Student: The target is a YdhG-like domain-containing protein: MAAPTSVEDYLAALPEGSRAALEKLRKTIKAAAPEATETISYQMPAFKDHGRLLVAYAAFKHHCSLFPASGAVIEALGEELRPYFTGKGTIRFHGDKPLPAALVEKVVKARLEENAARSRR

The starting antibody Fv is: VH: EVQLVQSGAEVKKPGESLKISCKGSGYSSENLAIGWVRQMPGKGLEWMGIIIAEKDFIRYSPSFQGQVTISADKSISTAYLQWSSLKASDTAMYYCARLVSTGGSDNYFQYWGQGTLVTVSS VL: QSVLTQPPSVSGAPGQRVTISCTGSSSYMGAGRPVHWYQQLPGTAPKLLIYGNNKRPSGVPDRFSGSKSGTSASLAITGLQSEDEADYYCQSFDYLEFLIVFGGGTKLTVL

In silico complex, binder last:
Amino acid sequence: MAAPTSVEDYLAALPEGSRAALEKLRKTIKAAAPEATETISYQMPAFKDHGRLLVAYAAFKHHCSLFPASGAVIEALGEELRPYFTGKGTIRFHGDKPLPAALVEKVVKARLEENAARSRR
Amino acid sequence: EVQLVQSGAEVKKPGESLKISCKGSGYSSENLAIGWVRQMPGKGLEWMGIIIAEKDFIRYSPSFQGQVTISADKSISTAYLQWSSLKASDTAMYYCARLVSTGGSDNYFQYWGQGTLVTVSS
Amino acid sequence: QSVLTQPPSVSGAPGQRVTISCTGSSSYMGAGRPVHWYQQLPGTAPKLLIYGNNKRPSGVPDRFSGSKSGTSASLAITGLQSEDEADYYCQSFDYLEFLIVFGGGTKLTVL
Repeated sequence: MAAPTSVEDYLAALPEGSRAALEKLRKTIKAAAPEATETISYQMPAFKDHGRLLVAYAAFKHHCSLFPASGAVIEALGEELRPYFTGKGTIRFHGDKPLPAALVEKVVKARLEENAARSRR
Repeated sequence: EVQLVQSGAEVKKPGESLKISCKGSGYSSENLAIGWVRQMPGKGLEWMGIIIAEKDFIRYSPSFQGQVTISADKSISTAYLQWSSLKASDTAMYYCARLVSTGGSDNYFQYWGQGTLVTVSS
Repeated sequence: QSVLTQPPSVSGAPGQRVTISCTGSSSYMGAGRPVHWYQQLPGTAPKLLIYGNNKRPSGVPDRFSGSKSGTSASLAITGLQSEDEADYYCQSFDYLEFLIVFGGGTKLTVL
């Protein structure tokens, strides 16, 4: 399988289950952060908010991940995060059980607020 | 100019803990992507793991999973490698190196630290 | 044993051409999976020599070149010089496992 150089090529190369889950994730992030730009680095798709990382996501052999699960994300979601949180800064899920859109929206909102707070400096 | 400066050589006994550091300069601390590489005496390079601090992402080589801890402090552009209980077989040179991603698919170590020699002996 | 295979050693006389091979499975070495090369001079840290199969960073002489065909990559050194005596490593990346892997290394001896 060829190594992708765009988000579109990355998603197209995934198995159907993981692809569908990450395409849904991508759409939800775009809707929640319409001014964020897309990139791919370290072969992982990401959204950037005015040059700062907003979120990144990837499919791996046995799971998919959304990151970072920063302190602000953990605080904002609380128990909602528990089924997906590994304790190591990532939110994990299987491709056949995509993350709920409402949870993704909360992650994106928390990250936007966190980035805005950092920019005040 | 990008530089990676590692902490100094260590002489330790089996069972002791150790934390070595790799401080970067000449690039944004937000883009800290540091791999750790072991080189046993007279042997080749072994990738131990990586931290991409911006993404809060850590990945260990299966051979090193559970044997070391990789971490970073973004505020001082520093990555760490630590052992809770050293073994004589941990005697090696340890390099940190900055992973660069060009075009999303070229992922290579452009900048290397000078190495930290760790000697573990009774 | 490394998942990327290099010959343990190669040798050549000054002025000659030598090549160093790097082979592996398609997950590491298949189409669209770039290979990178490092030089490690005795007693020093590794240094990037070639990236993206065939690109030279600034400061690397054009007598060093890289190529890749199928699951085989090659580092070529022409006009061999005594200071080229070093260990050479290939490196690839399995993005589905997120595993970075080095070849076993090749010791180049200049005769």

Where do they meet?

Tutor: Numbering each chain sequentially, target Y42 lies against heavy-chain A33, I52, L99 and S101, and target Q43 against light-chain F93 and Y95. Heavy-chain CDR2 covers a hydrophobic target patch including M44, L53, A56 and F67. All structures and outcomes here come from computation, not experiment.

Student: Do heavy-chain D56T and light-chain A31N together undermine what the starting design does well?

Tutor: Yes, they are predicted to undermine it severely. Heavy-chain D56 rests against target P68, while light-chain A31 grazes target M1 and A2. The variant cannot be placed reliably, and neither mutation can be blamed alone. The start remains our working design.

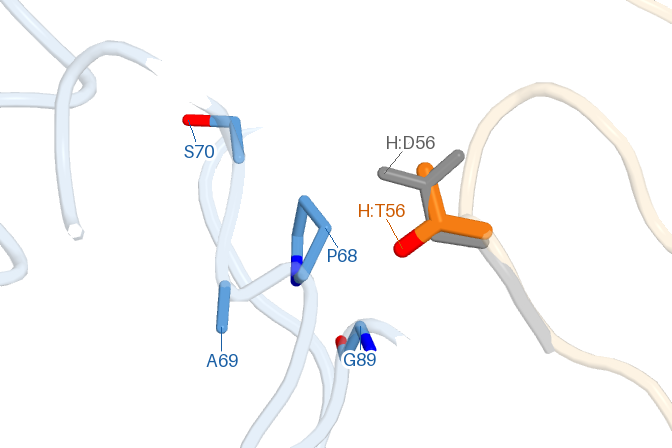
Heavy-chain D56T is overlaid on the earlier pose, with the old side chain gray, the new one orange, and target P68, A69, S70 and G89 blue. In every panel, a dashed line is a polar contact in that particular model; some don't hold up in repeat predictions, and the text doesn't count them.

Student: Is heavy-chain D106G likely to strengthen binding?

Tutor: Yes, that is the prediction. This CDR3 aspartate has no steady partner, whereas glycine brushes target A3 and Q43. Heavy-chain N107 now meets target Q43, light-chain P34 meets target A3, and nearby hydrogen bonds rearrange. Removing the charged side chain may let the loop settle closer. D106G joins the working design.

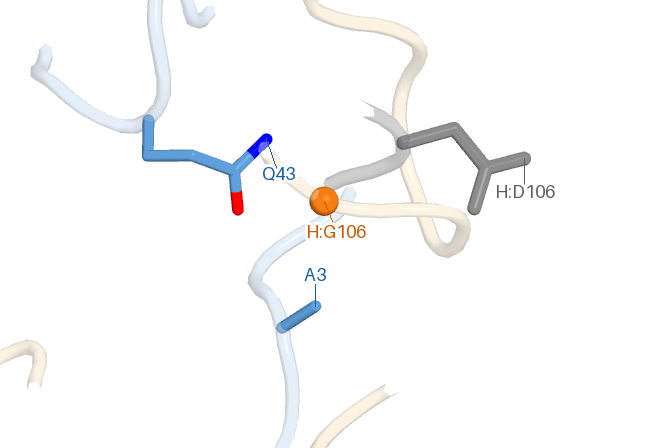
Heavy-chain D106G is shown with target A3 and Q43.

Student: Is heavy-chain A33M with G103Y expected to enhance or reduce affinity?

Tutor: It is expected to reduce it sharply. Heavy-chain A33 touches target Y42, and the backbone of heavy-chain G103 hydrogen-bonds to target Q43. With both enlarged, no dependable pose emerges. Crowding at either position could be responsible.

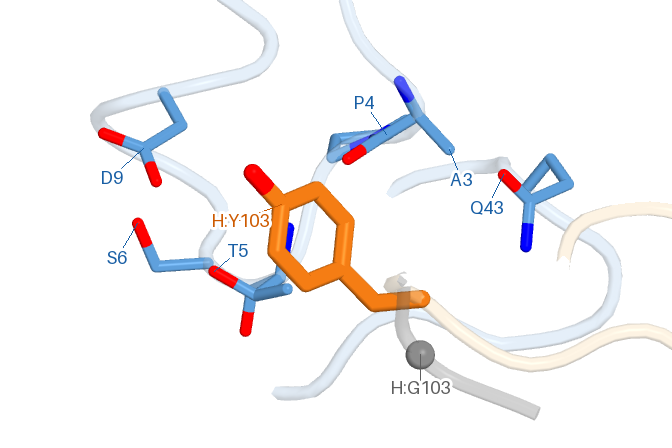
Heavy-chain G103Y is overlaid on the earlier pose near target A3, P4, T5 and Q43.

Student: If the light-chain F98L variant were made, would it lose grip?

Tutor: Yes, its predicted grip loosens greatly. This CDR3 phenylalanine lies against target M44 and F60, and with leucine the antibody's placement becomes uncertain. Leucine is hydrophobic too, so the ring's reach and flat face probably matter.

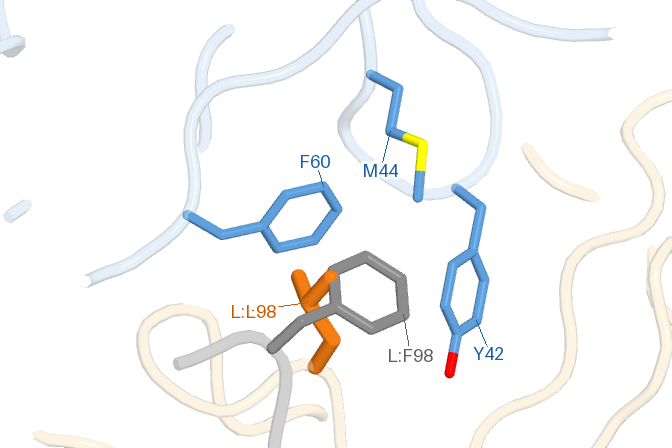
Light-chain F98L is shown with target Y42, M44 and F60.

Student: Is the light-chain E97Q variant a stronger binder than the working design?

Tutor: No, it is computed to be about equivalent. Glutamine loses the salt bridge to target K61 but still lies against it. The charge seems dispensable, though new hydrogen bonds from heavy-chain CDR3 may compensate. The working design keeps glutamate.

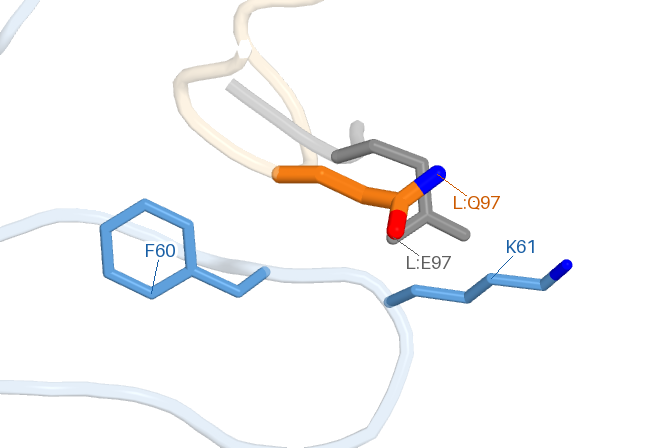
Light-chain E97Q is shown with target F60 and K61.

Student: Does heavy-chain E54A undermine the working design?

Tutor: Yes, predicted binding weakens. This CDR2 glutamate leans on target L53, whereas alanine only skims L53 and A69. Glutamate's carbon stem probably supplies packing that a methyl group cannot, although contacts also shift elsewhere.

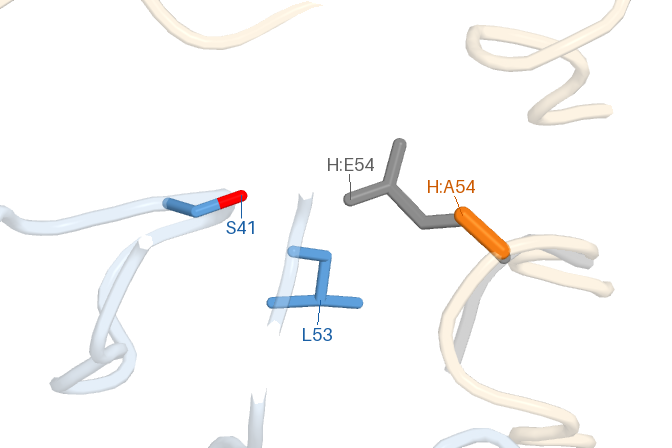
Heavy-chain E54A is shown with target S41 and L53.

Student: Is heavy-chain L99W likely to strengthen binding?

Tutor: No, it is predicted to weaken it greatly. The leucine helps surround target Y42, and the tryptophan variant finds no convincing fit. The space beside that tyrosine may be too tight for a double ring.

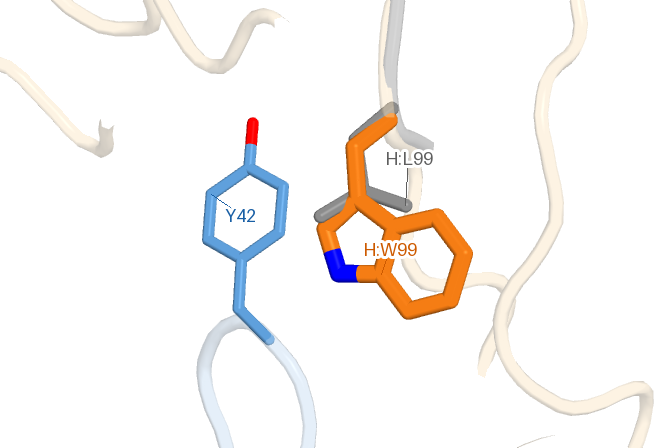
Heavy-chain L99W is overlaid on the earlier pose beside target Y42.

Student: Should heavy-chain G104L enhance or reduce affinity?

Tutor: A large reduction is expected. The glycine makes only glancing contact with target A3, P4 and T5, yet leucine leaves the complex without a reliable arrangement. The loop may need glycine's small size or its unusual backbone angles.

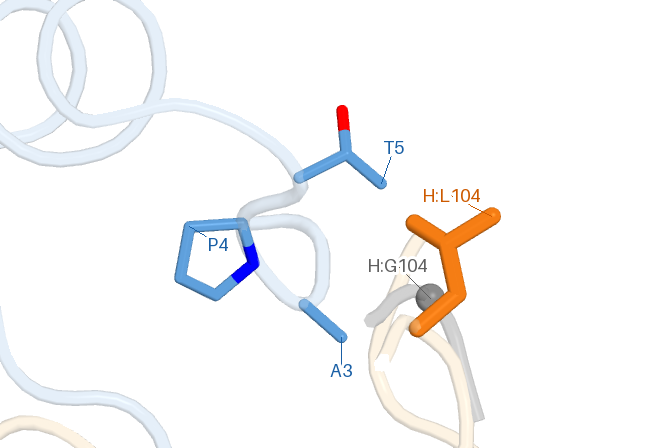
Heavy-chain G104L is overlaid on the earlier pose near target A3, P4 and T5.

Student: Would a variant with heavy-chain N31D and V100W lose grip?

Tutor: No, its modelled grip tightens. Both positions merely graze target Y42, before and after, so their own contacts don't explain it. Elsewhere, heavy-chain K55 gains packing against target L53 and F67, and heavy-chain D56 against target P68, suggesting an indirect effect on how the loops sit. Neither mutation can take sole credit, and both enter the working design.

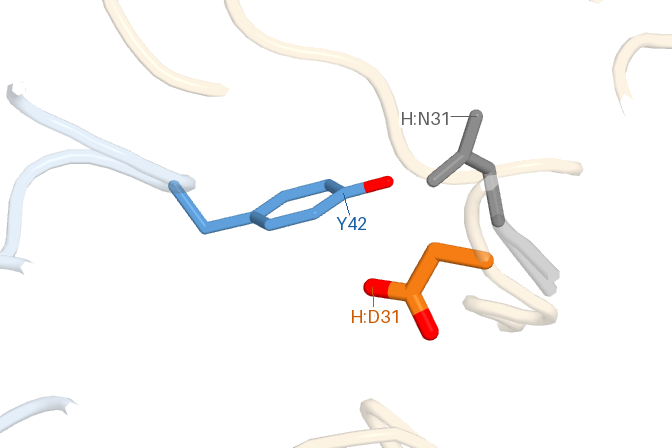
Heavy-chain N31D is shown with target Y42.

Student: Is the heavy-chain S101Y variant a stronger binder than that design?

Tutor: No, it is predicted to be far weaker. The serine fits against target Y42 and hydrogen-bonds to target Q43, while tyrosine yields no trustworthy pose. Its ring probably crowds the site and carries the hydroxyl too far out.

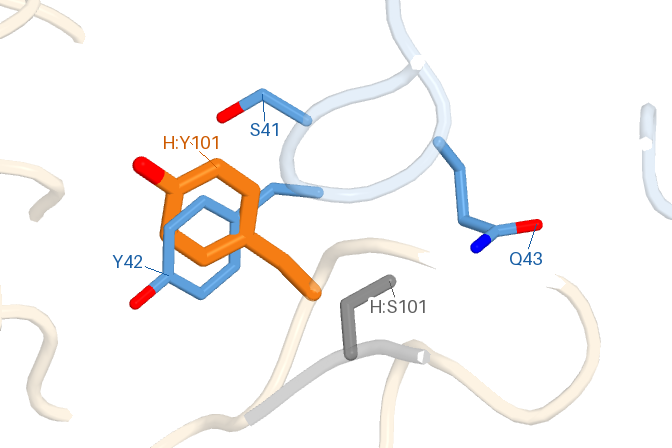
Heavy-chain S101Y is overlaid on the earlier pose near target S41, Y42 and Q43.

Student: Does heavy-chain K55F undermine what the working design does well?

Tutor: No, it builds on it, with a large predicted gain. The lysine hydrogen-bonds to target S41 and lies across M44, L53, A56 and F67. Phenylalanine gives up that bond, keeps the packing and adds target Y42. This greasy patch plausibly prefers a nonpolar side chain, which avoids the cost of burying a charge. K55F is carried forward.

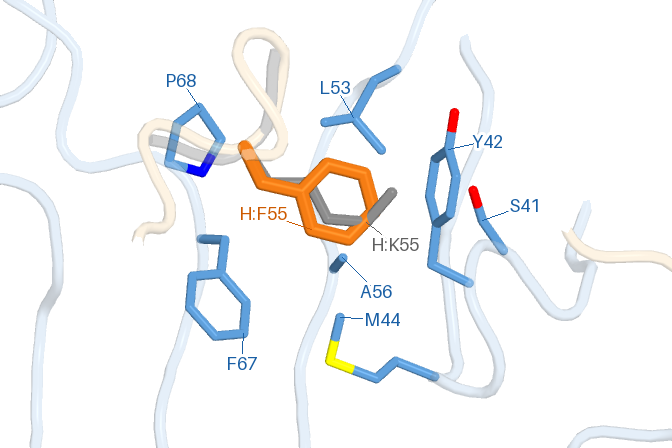
Heavy-chain K55F is shown with target S41, Y42, M44, L53, A56 and F67.

Student: Is heavy-chain E54P likely to strengthen binding?

Tutor: No, weaker binding is expected. In the working design, the glutamate both rests on target L53 and hydrogen-bonds to its backbone. Proline only brushes target L53 and A69, and neighbouring heavy-chain D56 loses its packing against target P68. Like alanine, proline seems to lack the reach.

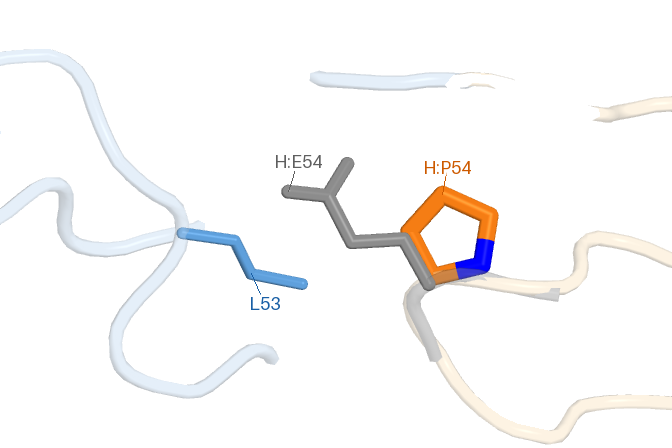
Heavy-chain E54P is shown with target L53.

Student: Is heavy-chain F55M expected to be affinity-enhancing or affinity-reducing?

Tutor: It is expected to be neither. Methionine keeps target M44, A56 and F67, trading Y42 and L53 for S41. Hydrophobic bulk therefore seems to matter more here than aromaticity. Phenylalanine stays.

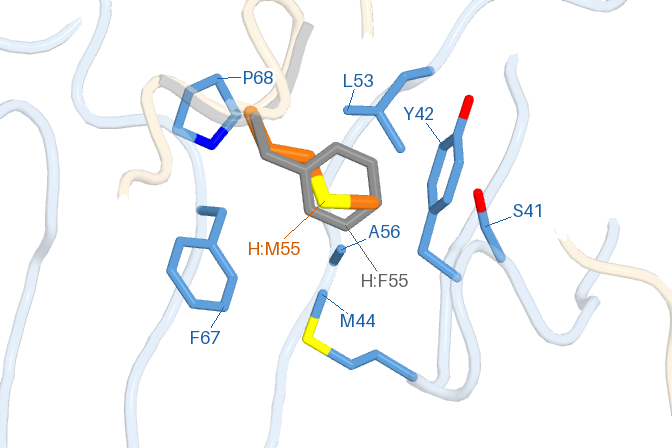
Heavy-chain F55M is shown with target S41, Y42, M44, L53, A56 and F67.

Student: Would a variant with heavy-chain A33M and N107I lose grip?

Tutor: Yes, its computed grip loosens. Methionine, like alanine, touches target Y42. Isoleucine keeps asparagine's contact with target Q43 but loses Y42, as does heavy-chain L99. Disturbed packing around that tyrosine may be the cause, but the two mutations' effects cannot be separated.

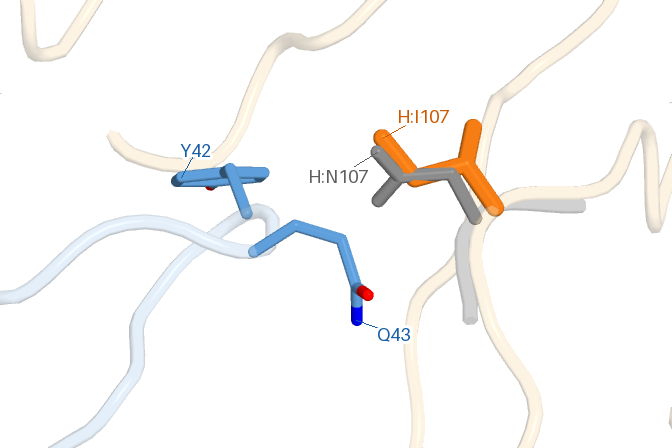
Heavy-chain N107I is shown with target Y42 and Q43.

Student: Which design ranks best overall?

Tutor: The one carrying heavy-chain N31D, K55F, V100W and D106G, predicted to bind far better than the start: VH: EVQLVQSGAEVKKPGESLKISCKGSGYSSEDLAIGWVRQMPGKGLEWMGIIIAEFDFIRYSPSFQGQVTISADKSISTAYLQWSSLKASDTAMYYCARLWSTGGSGNYFQYWGQGTLVTVSS VL: QSVLTQPPSVSGAPGQRVTISCTGSSSYMGAGRPVHWYQQLPGTAPKLLIYGNNKRPSGVPDRFSGSKSGTSASLAITGLQSEDEADYYCQSFDYLEFLIVFGGGTKLTVL

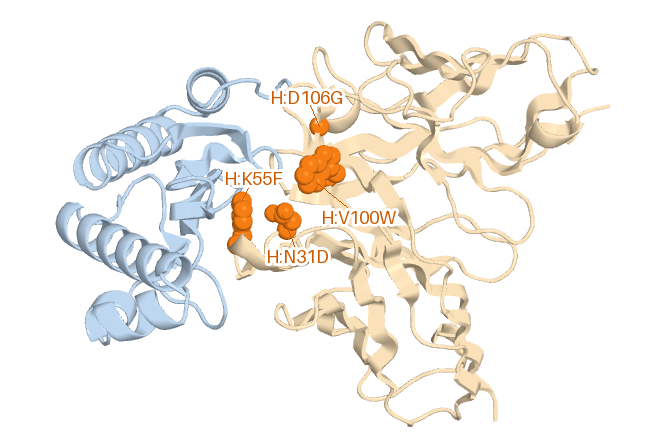
The final complex has the target in pale blue and the antibody in pale orange, with side chains that differ from the start as orange spheres.

Student: So what does this target want from a binder?

Tutor: The predictions favor a large nonpolar residue, phenylalanine or methionine, at heavy-chain 55, and an aromatic ring at light-chain 98 against target M44 and F60. They prefer glutamate to alanine or proline at heavy-chain 54, glycine at heavy-chain 106, and heavy-chain D31 with W100 as a pair. The charge at light-chain 97 appears optional.

They also favor preserving the close fit around target Y42, Q43 and the N-terminal stretch. That means avoiding extra bulk at heavy-chain L99, S101 and G104, and treating heavy-chain A33, G103 and N107 cautiously, though the evidence for those comes only from paired mutations.